Target, a bacterial DUF1499 domain-containing protein (possibly a single domain): MRLLSAHAVSMNRLLALVSAMIITSAYGAELPPCPASPNCVCSQAKDSHRIAPFSIKGDPDQALRRLHALLLERSDTTVIAVDQDLIKVEFRTLLGFVDDGVFLLDRELAVIHLRSAARLGYWDLGKNRRRMEEIRRQFEQP

Starting design, a 65-residue minibinder: DERERLARGLKAYFERQGDTVEIDDEGMTVVSPAGRVNRPRPEIFDNPIQRALIRELLAEFAAAQ

The two are predicted to dock like this:
């Protein structure tokens, strides 16, 4: 009984680790799809969730650093993670609702792909799209 | 009635964004200038989280007037 239980737990942990690696690899290449609810925008979506990616002018690495700096200046934004091609943030409202933001550099297309989604509720009333267009205006300024 | 007040507030908000808004027995339909359609189920307006999100949005909108 105990030996069999310990063996089964070990196998379950190995499967969970493999699943986690696969999910991480998907983030490195593509943004997660939006759920059906109208509280998510994604630049890689093909439906009504779609929003234009941010256009890059000049060096892609400098562009991503500029976006990072803009995000750091926002009072509603906490930067959660930064790596070479990716920025993850949380946007918080005055009442403490959280929207998750992900920005992914695409060097070949010279754009920054984005996904912004509410954690709670069904309809964000256009908030995620409005916020992304606000950031776009600042980022794409000449 | 709070539901009616919130519906009027949302209509004004979305129309200010350039959207077309229709409210009928089936609920609210919002169409952006680009043709995006949002047709939320009416029962979500009874959800406390959804009502809080609406109140917050409308308070921000009023402050920006």
């Amino acid at each position: 009984m105990r030996l069999l239980s310990a063996h089964a737990v070990s196998m379950n942990r190995l499967l969970a680790l493999v699943s986690a690696m696969i999910i991480t690899s998907a983030y490195g290449a593509e943004l997660p799809p939006c759920p059906a609810s109208p509280n998510c925008v994604c630049s890689q979506a093909k439906d009504s969730h779609r929003i234009a990616p941010f256009s890059i002018k000049g060096d892609p690495d400098q562009a991503l650093r500029r976006l990072h700096a803009l995000l750091l200046e926002r009072s509603d934004t906490t930067v959660i993670a930064v790596d070479q091609d990716l920025i993850k943030v949380e946007f918080r409202t005055l009442l403490g609702f959280v929207d998750d933001g992900v920005f992914l550099l695409d060097r070949e297309l010279a754009v920054i792909h984005l996904r912004s989604a509410a954690r709670l509720g069904y309809w964000d009333l256009g908030k995620n799209r409005r916020r992304m267009e606000e950031i776009r205006r600042q980022f794409e300024q000449p | 009635d709070e539901r009616e007040r919130l519906a009027r507030g949302l209509k004004a908000y979305f129309e200010r964004q350039g959207d077309t808004v229709e409210i009928d027995d089936e609920g609210m339909t919002v169409v952006s200038p680009a043709g995006r359609v949002n047709r939320p189920r009416p029962e979500i307006f009874d959800n406390p989280i959804q009502r809080a999100l609406i109140r917050e949005l409308l308070a921000e909108f009023a402050a920006a007037q």

The target's site centres on loop residues Y122, W123 and L125, and extends to T93, L95 and F97 and to the helical R129 and R130. The binder meets it with its helices and strands. All structures and outcomes here are computed predictions, untested by experiment. Each mutant is made from the working design, the best binder so far, and compared with it.

## Mutant 1

Q: Binder I44, in helix 2, rests against target Y122 and W123. What is I44Y likely to do to binding?

A: Diminish it, the prediction says. Tyrosine hydrogen-bonds to target Y122 but leaves W123, probably a poor trade for the lost hydrophobic contact.

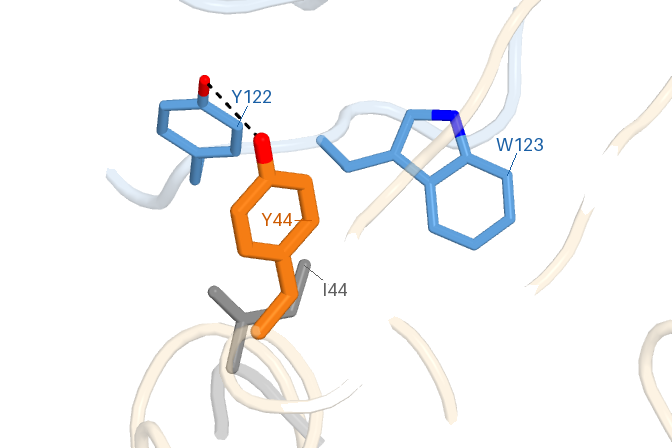
I44Y beside target Y122 and W123, with the old side chain gray, the new one orange and target residues blue. The close-ups each come from a single predicted structure, whose polar contacts are dashed; the text counts only contacts that most of the models share.

## Mutant 2

Q: Binder R36, in strand 3, lies against target R129. Binder Q50, in helix 3, hydrogen-bonds to the backbone of target Y122 and W123. Hypothetically, would R36K with Q50F make binding worse or better?

A: Far worse, as modelled, with no reliable placement on the target. Phenylalanine cannot make glutamine's side-chain hydrogen bonds, though either substitution could be responsible.

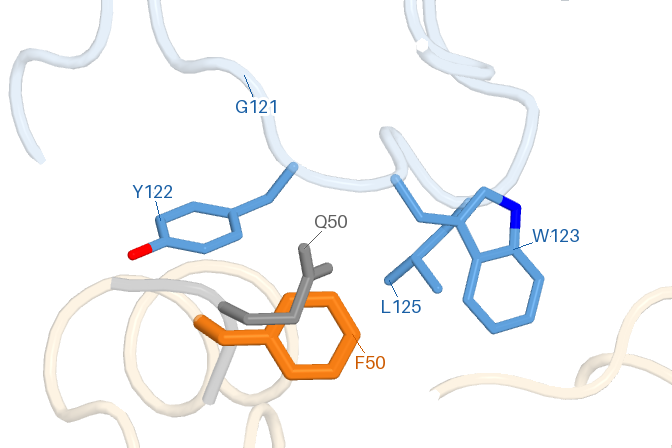
Q50F with target G121, Y122, W123 and L125.

## Mutant 3

Q: Binder R36 touches target R129, and binder A52, in helix 3, touches target F97. Can I order R36P with A52E without worrying about losing binding?

A: No, predicted binding drops sharply, and the complex becomes uncertain. Proline may disturb the strand, or glutamate may fit badly beside an aromatic ring.

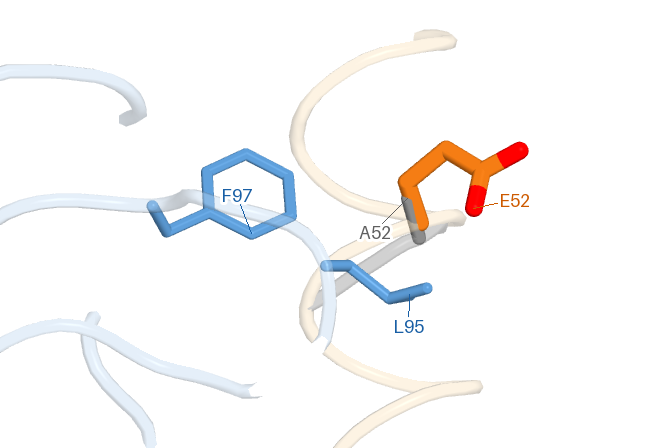
A52E near target L95 and F97.

## Mutant 4

Q: Binder N38, in strand 3, contacts target W123. Would the N38V mutant bind more weakly than the working design, or more strongly?

A: More strongly, by prediction. Valine keeps target W123 and adds target P38, although binder F45 loses touch with W123. A compact, nonpolar, strand-favoring residue plausibly suits these rings. N38V joins the working design.

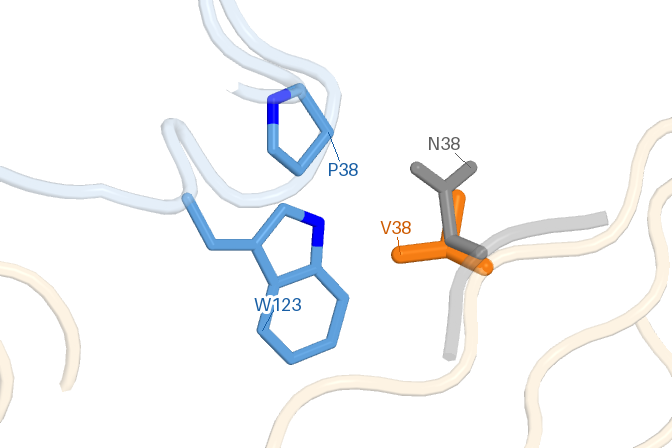
N38V with target P38 and W123.

## Mutant 5

Q: Binder R36 meets target R129, while binder V38 meets target P38 and W123. Might R36G with V38F make a weaker binder?

A: Yes, a much weaker one is predicted, with no settled binding position. Glycine may loosen strand 3, or phenylalanine may crowd the site.

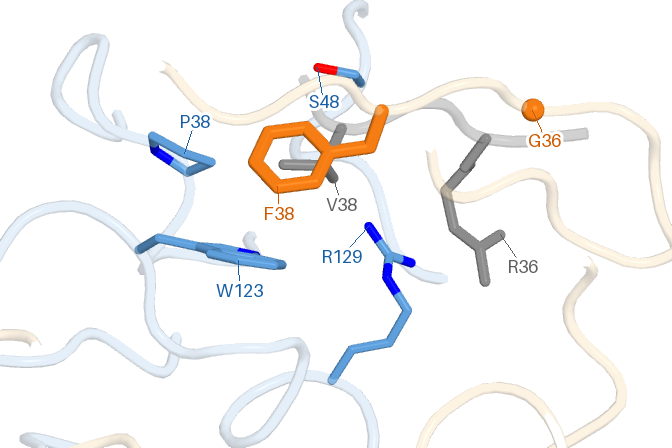
V38F and R36G with target P38, S48, W123 and R129.

## Mutant 6

Q: Binder R36 sits close to another positive charge, target R129. Would R36E make the binder better?

A: Probably not; it looks far worse, and its modelled placement is unreliable. Reversing the charge ought to relieve repulsion, so simple charge pairing does not explain this result.

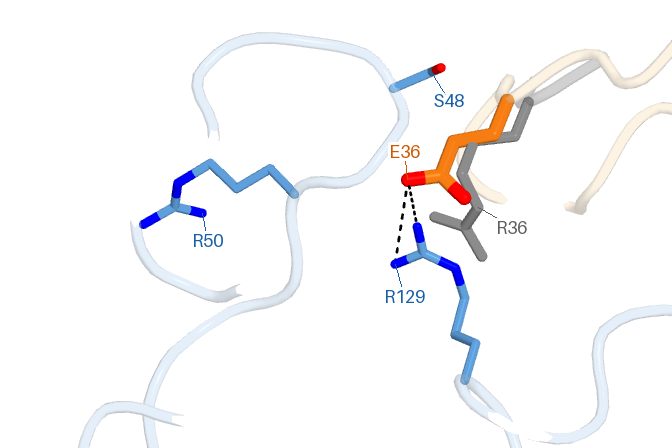
R36E with target S48, R50 and R129.

## Mutant 7

Q: Binder I54, in helix 3, leans on target L125. What is I54L likely to do to binding?

A: It is expected to diminish it. Leucine still reaches target L125, but other contacts shift. Binder M28 and V30 lose target W123 as binder F45 regains it. Binder Y13 trades packing against target R130 for packing and a backbone hydrogen bond with target L125. Isoleucine's shape may help position the surrounding side chains.

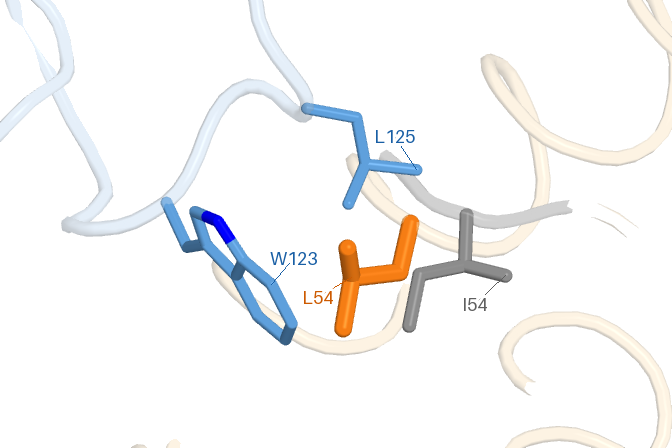
I54L beside target W123 and L125.

## Mutant 8

Q: Binder Q50 bonds to the target's loop backbone, and binder L53, also in helix 3, covers target F97. Hypothetically, would Q50Y with L53E worsen or improve binding?

A: Worsen it greatly, by prediction, leaving no trustworthy complex. Losing glutamine's hydrogen bonds and putting a charge against target F97 are both plausible causes.

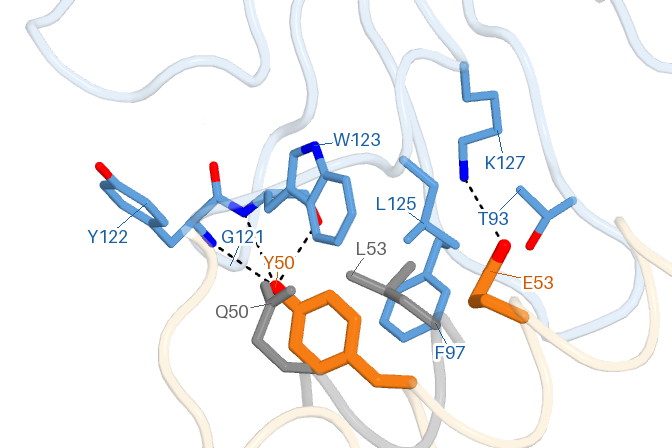
L53E and Q50Y with target residues including F97, Y122 and W123.

## Mutant 9

Q: Binder R36 lies along target R129. Can I order R36I without risking binding?

A: No, computed binding falls steeply. Isoleucine still touches target R129, which suggests that contact alone cannot replace what arginine provides.

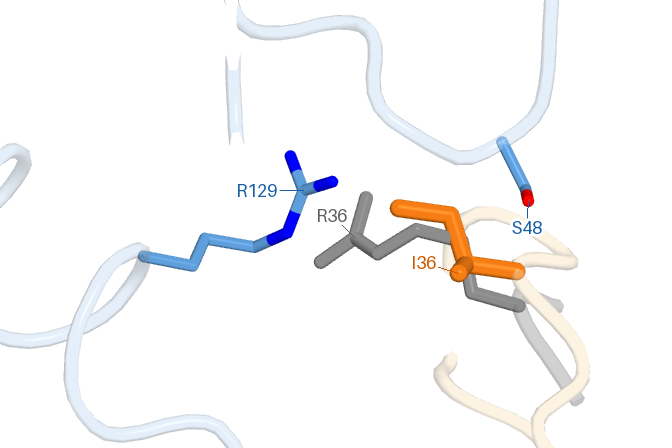
R36I near target S48 and R129.

## Mutant 10

Q: In helix 1, binder Y13 hydrogen-bonds to target R130, and binder F14 nestles against target W123 and L125. Would Y13M with F14Q bind more weakly or more strongly?

A: Much more weakly, the prediction says. Binder M13 touches target L125, binder Q14 bonds to that leucine's backbone, and binder Q17 picks up target R130. These contacts apparently cannot make up for the aromatic rings, though neither loss is tested alone.

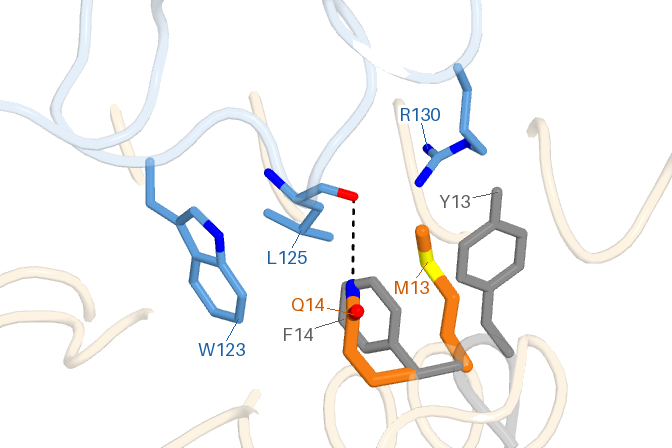
F14Q and Y13M with target W123, L125 and R130.

## Mutant 11

Q: Binder F45, in helix 2, now lacks a consistent target contact, while binder Q50 holds the backbone of target Y122 and W123. Could you tell me whether F45L with Q50Y weakens binding?

A: Yes, it is predicted to weaken greatly, and no dependable arrangement emerges. Every mutant replacing Q50 has fared this way, which casts suspicion on Q50Y without isolating it.

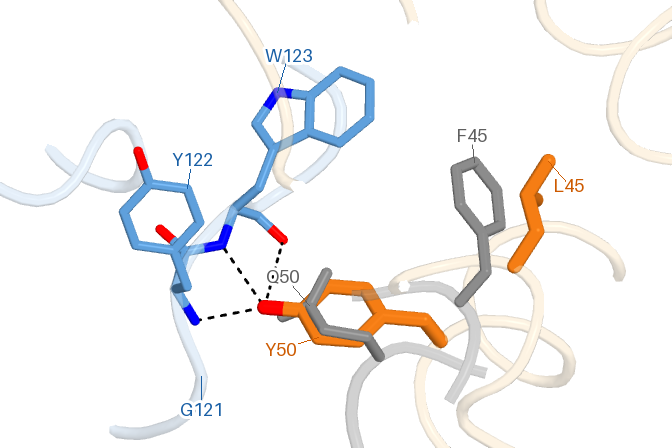
Q50Y and F45L with target G121, Y122 and W123.

## Mutant 12

Q: Binder Q50 bonds to the target's loop backbone. Binder E56, further along helix 3, hydrogen-bonds to target T93 and the backbone of target L94 and L95. Would Q50L with E56W make the binder better?

A: Probably not; it looks much worse, with no clear modelled position. Neither new side chain is likely to reproduce the old hydrogen bonds.

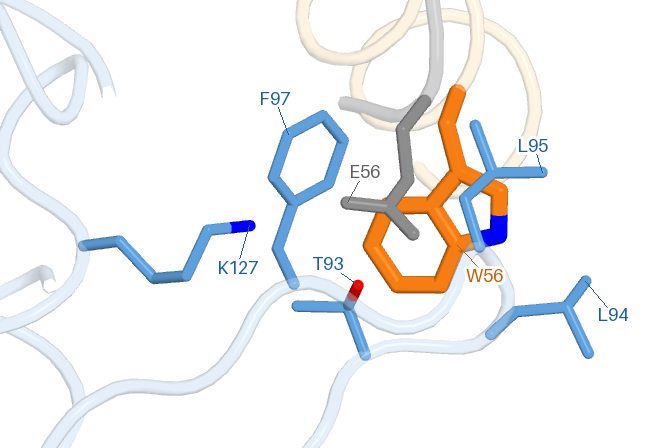
E56W, laid onto the earlier design's pose, with target T93, L94 and L95.

## Mutant 13

Q: Binder R36 contacts target R129. What is R36T likely to do to binding?

A: Diminish it severely, as computed. Threonine loses target R129 and only grazes target S48. It generally suits strands, but may be too short to stand in for arginine.

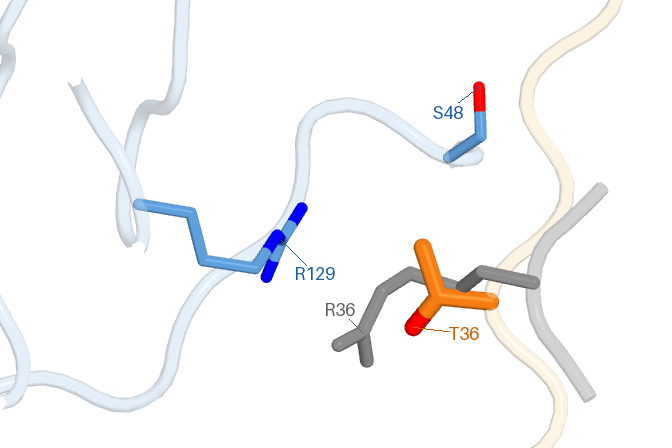
R36T beside target S48 and R129.

## Mutant 14

Q: Binder F61, in helix 3, makes no lasting contact with the target. Hypothetically, would F61D make binding worse or better?

A: Better, according to the prediction. Aspartate makes no lasting contact either, although binder Q50 now rests against target Y122. The contacts offer no clear explanation, and the effect may be indirect. F61D is carried forward.

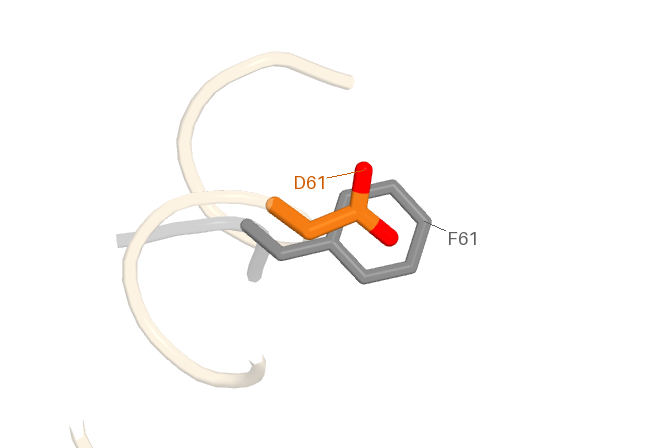
F61D, with no target residue near enough to draw.

## Mutant 15

Q: Binder R36 still neighbors target R129. With F61D in place, can I safely order R36E?

A: No, expected binding again drops sharply. Glutamate finds no stable partner on the target, so the opposite charges yield no salt bridge.

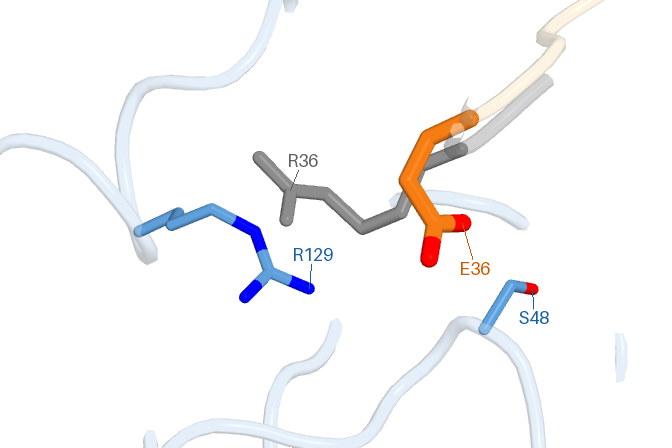
R36E with target S48 and R129.

## Mutant 16

Q: Binder P40, in strand 3, touches target W123, while binder N47, in a loop, has no regular target contact. Would P40V with N47D bind more weakly or more strongly?

A: More strongly, as modelled. Valine reaches both Y122 and W123 on the target, while binder Q50 stops packing against Y122 and binder D47 gains no steady partner. Broader cover of the aromatic rings may help, but neither substitution is isolated. Both enter the working design.

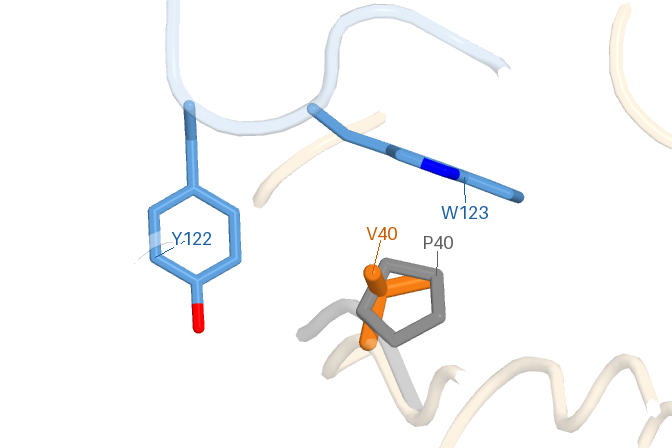
P40V beside target Y122 and W123.

## Mutant 17

Q: Binder Q50 bonds to the backbone of target Y122 and W123, and binder E56 to target T93 and the L95 backbone. Might Q50L with E56S make a weaker binder?

A: Yes, far weaker by prediction, with its position on the target unresolved. Leucine's side chain cannot hydrogen-bond and serine's may not reach, so either could be the cause.

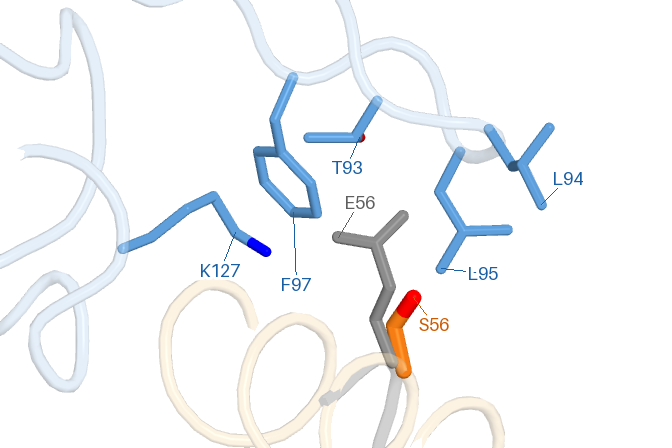
E56S, laid onto the earlier design's pose, with target T93, L94 and L95.

## What the predictions favor

The best design carries N38V, P40V, N47D and F61D. It is predicted to be far better than the start, with a confidently modelled interface.

Final sequence: DERERLARGLKAYFERQGDTVEIDDEGMTVVSPAGRVVRVRPEIFDDPIQRALIRELLAEDAAAQ

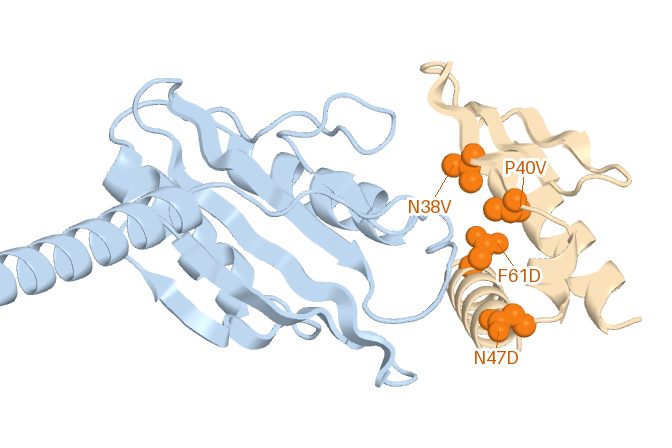
The final complex, with the target pale blue, the binder pale orange and side chains that differ from the start as orange spheres.

The predictions favor nonpolar cover for the target's loop at Y122, W123 and L125. On the binder, that means valine at 38 and probably 40, isoleucine at 44 and 54, and the aromatic pair Y13 and F14, with Y13 also bonding to target R130. Binder L10, M28, V30 and L57 add to this cover but are never varied. Target F97 appears to prefer nonpolar neighbors such as binder A52 and L53.

Among the binder's polar residues, the predictions favor keeping the hydrogen bonds of Q50 and E56, although that evidence comes only from double mutants. They clearly favor R36, despite the like charge nearby. Aspartate is preferred to phenylalanine at 61, away from direct contact. Binder E60 forms a salt bridge with target K127 in the final design, but its contribution is untested.

They argue against replacing binder R36, placing tyrosine at 44 or swapping leucine into 54. More tentatively, they disfavor bulk at 38, acids beside target F97, and hydrophobic replacements for the side chains that hold the target's backbone.